# Side-chain requirements of a nanobody against a DUF4145 domain-containing protein

The site on this DUF4145 domain-containing protein poses a mixed chemical problem. Its strands and loops expose carboxylates, arginines, glutamines and aromatic rings close together, so a binder has to cover nonpolar surface while supplying partners for the polar groups that it shields from water. The binder here is a nanobody of 124 residues. All structures and outcomes are computed predictions, and none comes from an assay.

Target sequence: MTNEFTINRQQGQKITSLCRECHRETKHEVITEATLSGSHGPAEYPIEWSIEHQVIRCLGCETISFRKTTGSDQDYVQVGEDEWEYQPLIEVYPNPREGRQALTDASLLPDKIQRIYEESLQAINDTQPVLCGIGIRAIIETVCKDKSATGGDLFNKINSLVGLGVLTQDGANILHKLRTMGNDAAHEVKPHSLKELGLAFDVVDHLLLGVYILPEHAKKTFK

Starting nanobody: AVQLQASGGGFVQPGGSLRLSCAASGFLFDGAILGWFRQAPGKEREFVSYIRLGGSDTYYADSVKGRFTISRDNSKNTVYLQMNSLRAEDTATYYCAKGYPGSETYSVSNVRYWGQGTQVTVSS

Modelled complex:
Amino acid sequence: MTNEFTINRQQGQKITSLCRECHRETKHEVITEATLSGSHGPAEYPIEWSIEHQVIRCLGCETISFRKTTGSDQDYVQVGEDEWEYQPLIEVYPNPREGRQALTDASLLPDKIQRIYEESLQAINDTQPVLCGIGIRAIIETVCKDKSATGGDLFNKINSLVGLGVLTQDGANILHKLRTMGNDAAHEVKPHSLKELGLAFDVVDHLLLGVYILPEHAKKTFK
Amino acid sequence: AVQLQASGGGFVQPGGSLRLSCAASGFLFDGAILGWFRQAPGKEREFVSYIRLGGSDTYYADSVKGRFTISRDNSKNTVYLQMNSLRAEDTATYYCAKGYPGSETYSVSNVRYWGQGTQVTVSS
């Protein structure tokens, strides 16, 4: 058998990895590790490969991540004219490089809104535009119910939030563009682009910050 | 089977030079990580230098930086270690080694295959 499985060969080693909490490259310690390795191809010139599975701890903030490195003796990519670099496939979980970050202190949101918010955030980060759009609408409707803003439809509910002073007119205009572009006008349903949903999500972040998070901070700060 | 044959060791006076060779077989040479470790009597085996053969990446231990040069000859499947300005503290058995492909550090724990050693003795 040409495959080999080892554990903790790298325990205690320090590596550099992007930390999702520090938002920069930091040194991490390998807490534990399991590696599968082997070879394939012609017996005379086998290509060696390895798959490293690491639990790592950021030495800056103690955040723990999972890091998977898949490599072989042939992992080269072109990085310029006549330039090649060895680049194994590196995956870190949770992903520190991509995706929209949650609001700071999202735990201060009402439980129902917090759940919808977290699911909507996951949807945009997983490239699920239809689910994200549904989630954004659900957040707006739930805020309207909580703040006794009324309206027979989403158009009037958005405008009611402006009237209550919790949404700017410019924020409302953005949400109205989302409402009309993906709606069933002329019986068409089209998913919004991730760029459009990102902008709408920015408006939702500012709405939730202003309605729920900052008032709680203000109560603690200015008794 | 992976084989790493080190040669070129010997006796040399301080300030002298030696060139070690590691002839490699049994794997795809052009993509591998090959390097040198050394072990002095009574000490732990320690990293000296490595080269990733599919690019221009070379690395050296601080104790040898500026004095030792690692290189390769693909036509002979051979890696070389040119050791200049040798000191008594460089006396050791030198081992050629092949590492795991995906490792980001090069230490004894990241070596998959060891060659036979070649003795280097620097007389004080």

Numbering is sequential along each chain and follows no antibody scheme. Each mutant is compared with the parent, the best design at that point.

In the starting model, the nanobody's CDR3 loop meets target residues that include Glu4, Arg9, Gln13, Glu48 and Arg67. CDR1 reaches target Gln74 and Tyr76, and CDR2 reaches target Tyr86.

## CDR2 and the CDR1 edge

The first mutant changes binder Arg52 to Pro and Ser103 to Gly, and predicted binding moves sharply downward. In the parent, Arg52 of CDR2 rests against target Tyr86, while Ser103 of CDR3 only grazes target Gln10 and Glu52. The mutant cannot be placed reliably on the target. Proline restricts the backbone and glycine loosens it, so either could disturb its loop, but their effects are not separated. Neither is kept.

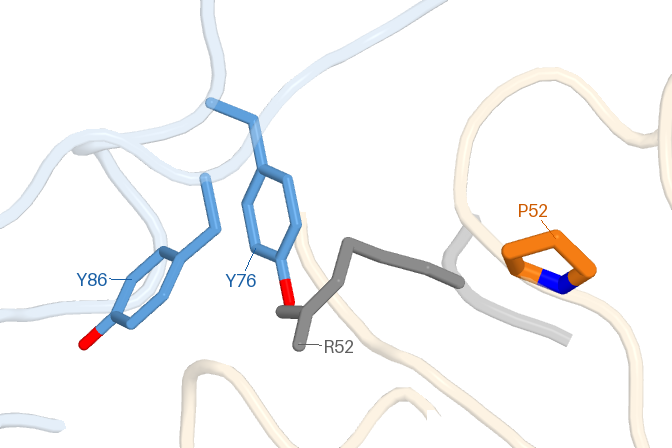
Binder Arg52 to Pro near target Tyr76 and Tyr86, with the old side chain in gray, the new one in orange and target residues in blue. Dashes in these pictures mark polar contacts in a single prediction; the discussion ignores those that don't recur across predictions.

The Leu28 to Val variant of the binder roughly keeps its predicted affinity. Leucine at this CDR1 position lies against target Gln74, whereas the shorter valine lies against target Tyr45. One packing contact appears to replace another of similar value, and the parent stays as it is.

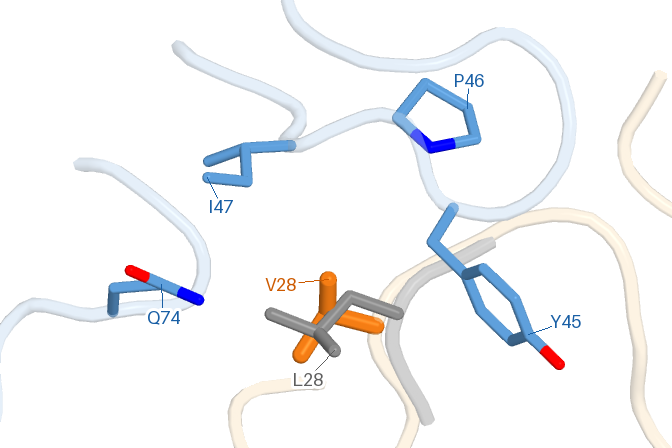
Binder Leu28 to Val, with target Tyr45, Pro46, Ile47 and Gln74.

## CDR3 and its neighbors on the target's strands

Changing binder Pro101 to Val and Arg112 to Leu results in greatly weakened binding in the prediction. Pro101 sits against target Glu48, Trp49 and Ser72, and its backbone hydrogen-bonds to target Tyr86. Arg112 forms salt bridges with target Glu4 and Glu48. No dependable complex emerges for the mutant. Valine lacks the ring that may hold CDR3 in shape, and leucine cannot pair with a carboxylate, so either substitution could be responsible. Both are dropped.

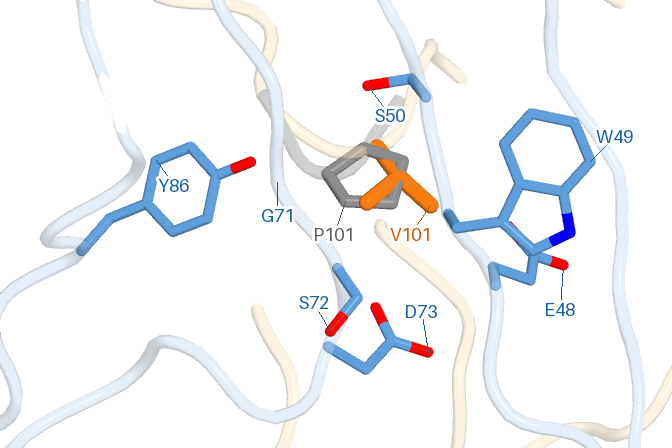
Binder Pro101 to Val, with target residues including Glu48, Trp49, Ser72 and Tyr86.

With binder Gly54 to Arg and Tyr100 to Arg, computed binding shifts downward. Gly54 of CDR2 lies at the fringe of target Tyr76 and Trp84. Tyr100 hydrogen-bonds to target Glu4 and packs against target Arg9 and Ser37. The mutant's position on the target is uncertain. An arginine at 100 might be repelled by target Arg9, and one at 54 might crowd the aromatic rings. The parent is retained.

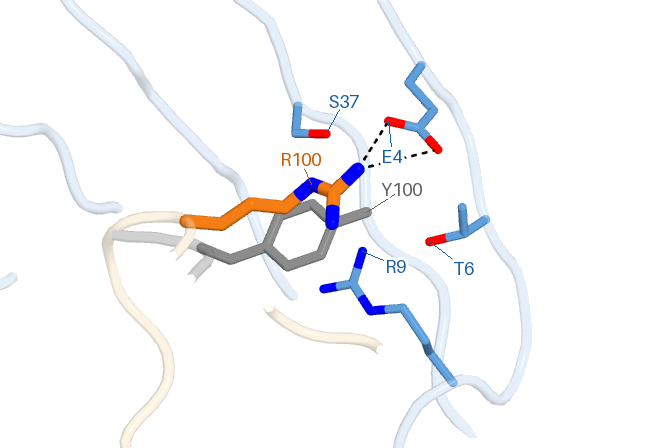
Binder Tyr100 to Arg, with target Glu4, Thr6, Arg9 and Ser37.

The binder's Glu104 to Gln variant gains predicted affinity. The glutamate forms a salt bridge with target Arg67. The glutamine instead lies along target Ile15 and Thr16 and hydrogen-bonds to the Thr16 backbone, while binder Leu28 picks up contact with target Ile47. A neutral amide can donate hydrogen bonds and is easier to remove from water than a carboxylate, which may outweigh the lost ion pair. Gln104 is carried forward in the new parent.

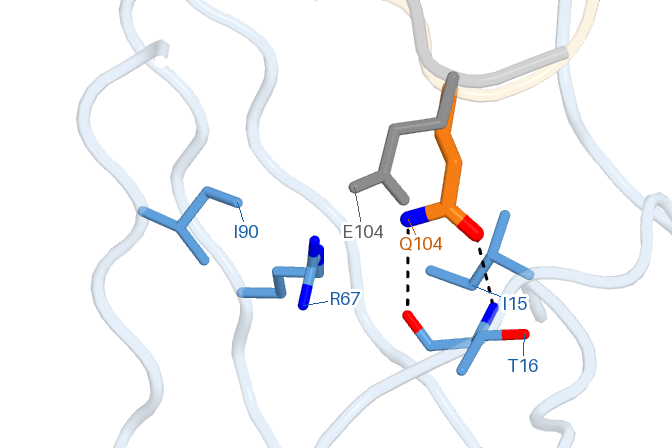
Binder Glu104 to Gln, with target Ile15, Thr16, Arg67 and Ile90.

The modelled consequence of binder Ala32 to Ser with Pro101 to Glu is much weaker binding. Ala32 of CDR1 makes only marginal contact with target Asp73, whereas Pro101 is seated against target Glu48, Trp49 and Ser72. The mutant has no well-defined binding mode and is discarded. Glutamate would bring negative charge close to target Glu48. Both mutants that replace Pro101 fare very poorly, which suggests that the proline matters, although each carries a second substitution.

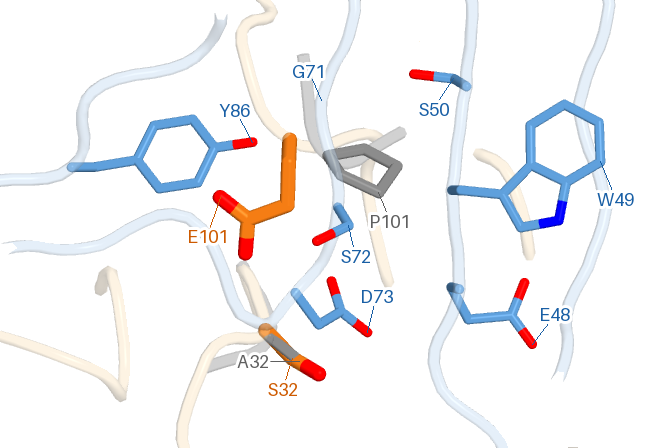
Binder Pro101 to Glu and Ala32 to Ser, laid onto the parent's pose, with target residues including Glu48, Trp49, Ser72 and Asp73.

For binder Lys98 to Tyr, the direction of predicted binding is steeply downward. The parent's lysine forms a salt bridge with target Asp73, and in the starting model it also pairs with target Glu48. The mutant yields no trustworthy placement. Because this substitution comes alone, the loss belongs to position 98, probably because a bulky neutral ring cannot replace a flexible cation beside these acids. Lys98 stays.

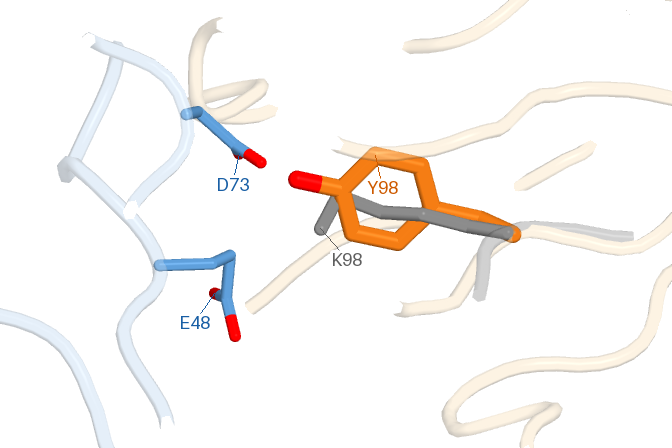
Binder Lys98 to Tyr, laid onto the parent's pose, with target Glu48 and Asp73.

The Tyr100 to Thr variant of the binder loses much of its expected affinity. Its contacts cannot be assigned with confidence. Threonine retains a hydroxyl, but it is probably too short to reach target Glu4 and has no ring to lay against target Arg9 and Ser37. This single substitution shows a dependence on Tyr100 that the earlier arginine double mutant could only suggest. The tyrosine is retained.

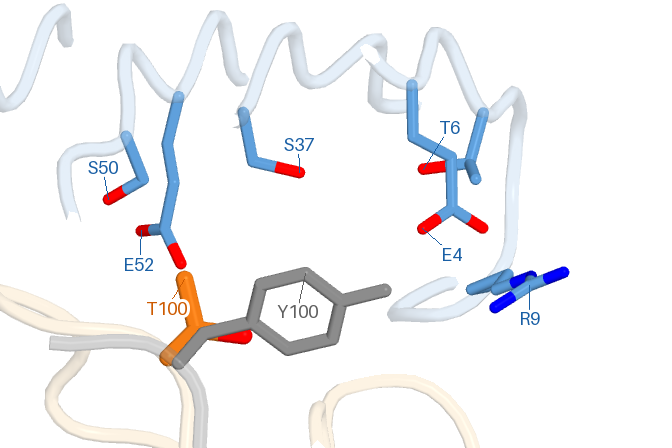
Binder Tyr100 to Thr, with target residues including Glu4, Arg9 and Ser37.

## The surface around target Asp73, Tyr76 and Trp84

Changing binder Leu28 to Trp and Gly31 to Arg leads to weakened binding in the model. Leu28 packs against target Ile47 and Gln74 and shares a backbone hydrogen bond with target Pro46. Trp28 keeps only the Gln74 contact. Arg31 packs against target Tyr76 and makes a backbone hydrogen bond to it, where glycine has little contact. The losses at 28 may outweigh the gains at 31, but the pair does not establish this, and neither is adopted.

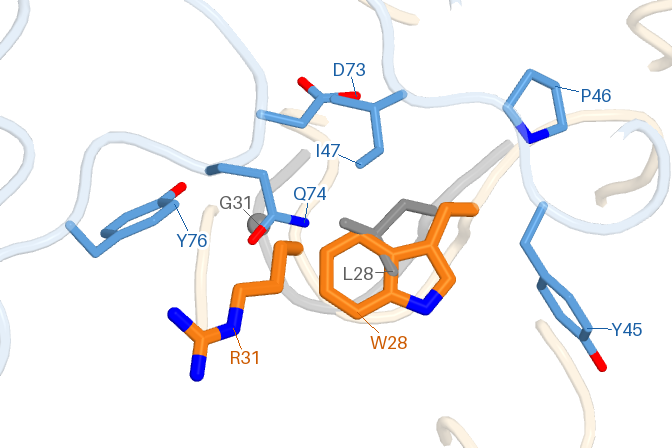
Binder Leu28 to Trp and Gly31 to Arg, with target residues including Pro46, Ile47, Gln74 and Tyr76.

Binder Leu53 to Tyr together with Tyr113 to Phe sends predicted binding downward. At position 53 in CDR2, tyrosine covers target Tyr76 and Trp84 as leucine does. In CDR3, Phe113 still rests on target Glu48 but lacks the hydroxyl that hydrogen-bonds to it. Binder Thr105 gains packing with target Gln13, yet binder Pro101, Gly102 and Ser103 lose their hydrogen bonds to target Tyr86, Ser50 and Glu52, respectively. Either the missing hydroxyl or a shift caused by the larger residue at 53 could contribute. The parent is unchanged.

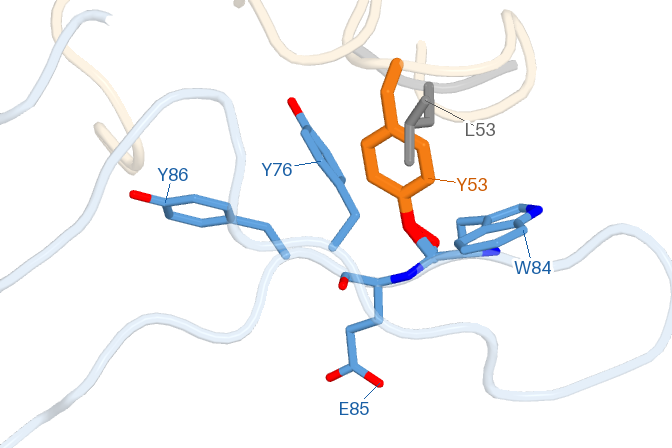
Binder Leu53 to Tyr, with target Tyr76, Trp84, Glu85 and Tyr86.

The binder's Ala32 to Asn variant keeps about the same computed affinity. Asparagine hydrogen-bonds to target Asp73, which alanine hardly reaches, and binder Asp30, Pro101 and Thr105 gain contacts. However, binder Lys98 loses its salt bridge to that same aspartate, and binder Leu28 and Tyr100 lose hydrogen bonds to target Pro46 and Glu4. Gains and losses appear to cancel, and the substitution is not carried forward.

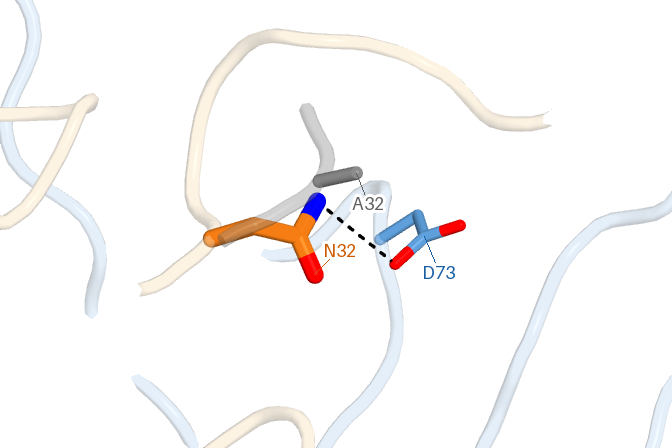
Binder Ala32 to Asn, with target Asp73.

## The target's loops around Arg9 and Pro46

The predicted consequence of binder Tyr100 to Gly with Ser109 to Glu is greatly weakened binding. In the parent, both residues lie against target Arg9, and Ser109 hydrogen-bonds to target Arg9 and Gln13. The mutant settles into no reliable arrangement and is set aside. Removal of the tyrosine ring may be enough to explain the result, given the threonine mutant, so the effect of Glu109 remains unknown.

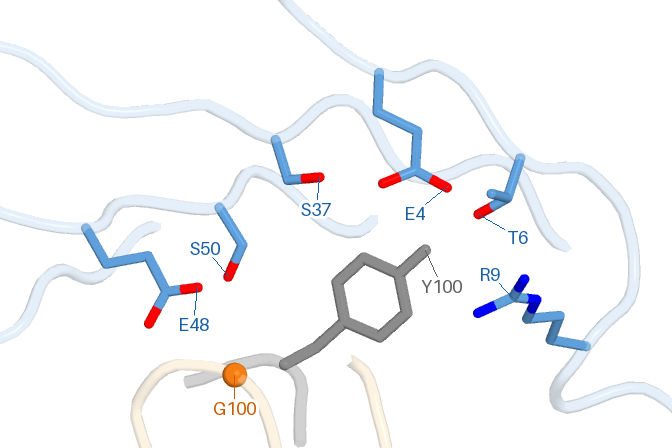
Binder Tyr100 to Gly, with target residues including Glu4, Arg9, Ser37 and Glu48.

With binder Leu28 to Thr, predicted binding moves upward. Threonine gives up leucine's packing against target Ile47 and Gln74, keeps the backbone hydrogen bond with target Pro46, and adds side-chain hydrogen bonds to the backbone of target Tyr45 and Pro46. Valine has a similar shape and makes little difference in the starting design, so the hydroxyl is the likely source of the gain.

Other contacts also rearrange. Binder Ser56 bonds to the backbone of target Asp82 and binder Pro101 packs against target Ser50, while the hydrogen bonds from binder residues 101 to 103 are lost. Thr28 joins Gln104 in the parent.

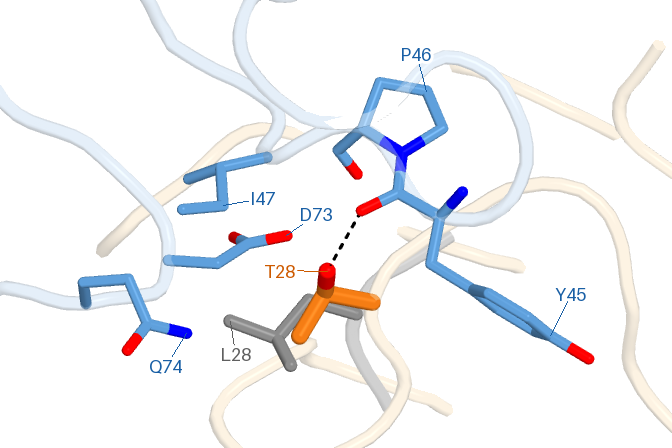
Binder Leu28 to Thr, with target residues including Tyr45, Pro46, Ile47 and Gln74.

The variant combining binder Ser107 to Thr and Val108 to Pro gains modelled affinity. Thr107 packs against target Gln13, which serine only brushes in the parent. Position 108 has no persistent target contact with either side chain, so any effect of proline is presumably on the shape of CDR3. Binder Arg52 regains contact with target Tyr86, and the backbones of binder Pro101 and Gly102 bond to target Ser50 and Tyr86. The binder's Ser56 hydrogen bond disappears, as does its packing against target Ser50 through Pro101 and against target Arg9 through Ser109. Both substitutions are kept, and neither can be credited alone.

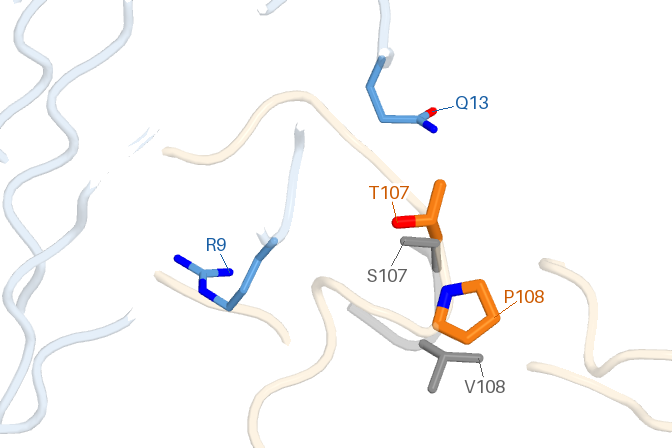
Binder Ser107 to Thr and Val108 to Pro, with target Arg9 and Gln13.

## The interface as a whole

The best design carries Leu28 to Thr, Glu104 to Gln, Ser107 to Thr and Val108 to Pro. It is predicted to bind far better than the starting nanobody, and its interface is modelled with moderate confidence.

Final nanobody: AVQLQASGGGFVQPGGSLRLSCAASGFTFDGAILGWFRQAPGKEREFVSYIRLGGSDTYYADSVKGRFTISRDNSKNTVYLQMNSLRAEDTATYYCAKGYPGSQTYTPSNVRYWGQGTQVTVSS

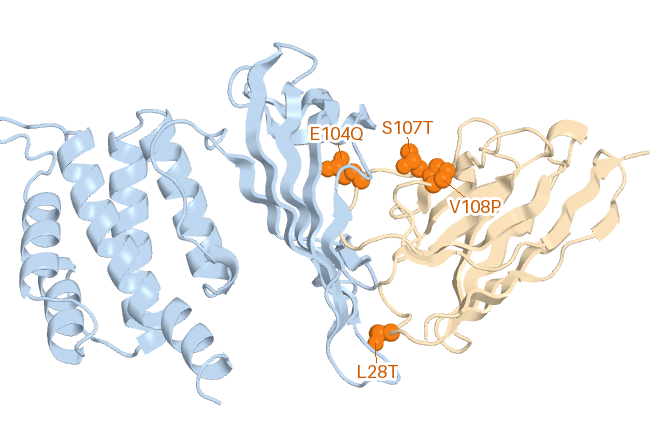
The final complex, with the target in pale blue, the binder in pale orange and the side chains that differ from the start as orange spheres.

The predictions favor an interface carried by CDR3. The clearest preferences are for a cation at binder position 98, facing target Glu48 and Asp73, and a tyrosine at 100, against target Arg9 and Ser37. Paired substitutions give less direct support for keeping binder Pro101, Arg112 and Tyr113 around target Glu48.

Around this core, the predictions favor neutral polar side chains that bond to the target's backbone, namely threonine at binder position 28 and glutamine at 104, along with the Thr107 and Pro108 pair. They argue against shortening Tyr100, removing the cations that face the acidic patch, or adding bulk in CDR1 and CDR2, although the bulky residues appear only in double mutants. A new hydrogen bond is not expected to help if it comes at the cost of equally useful contacts elsewhere.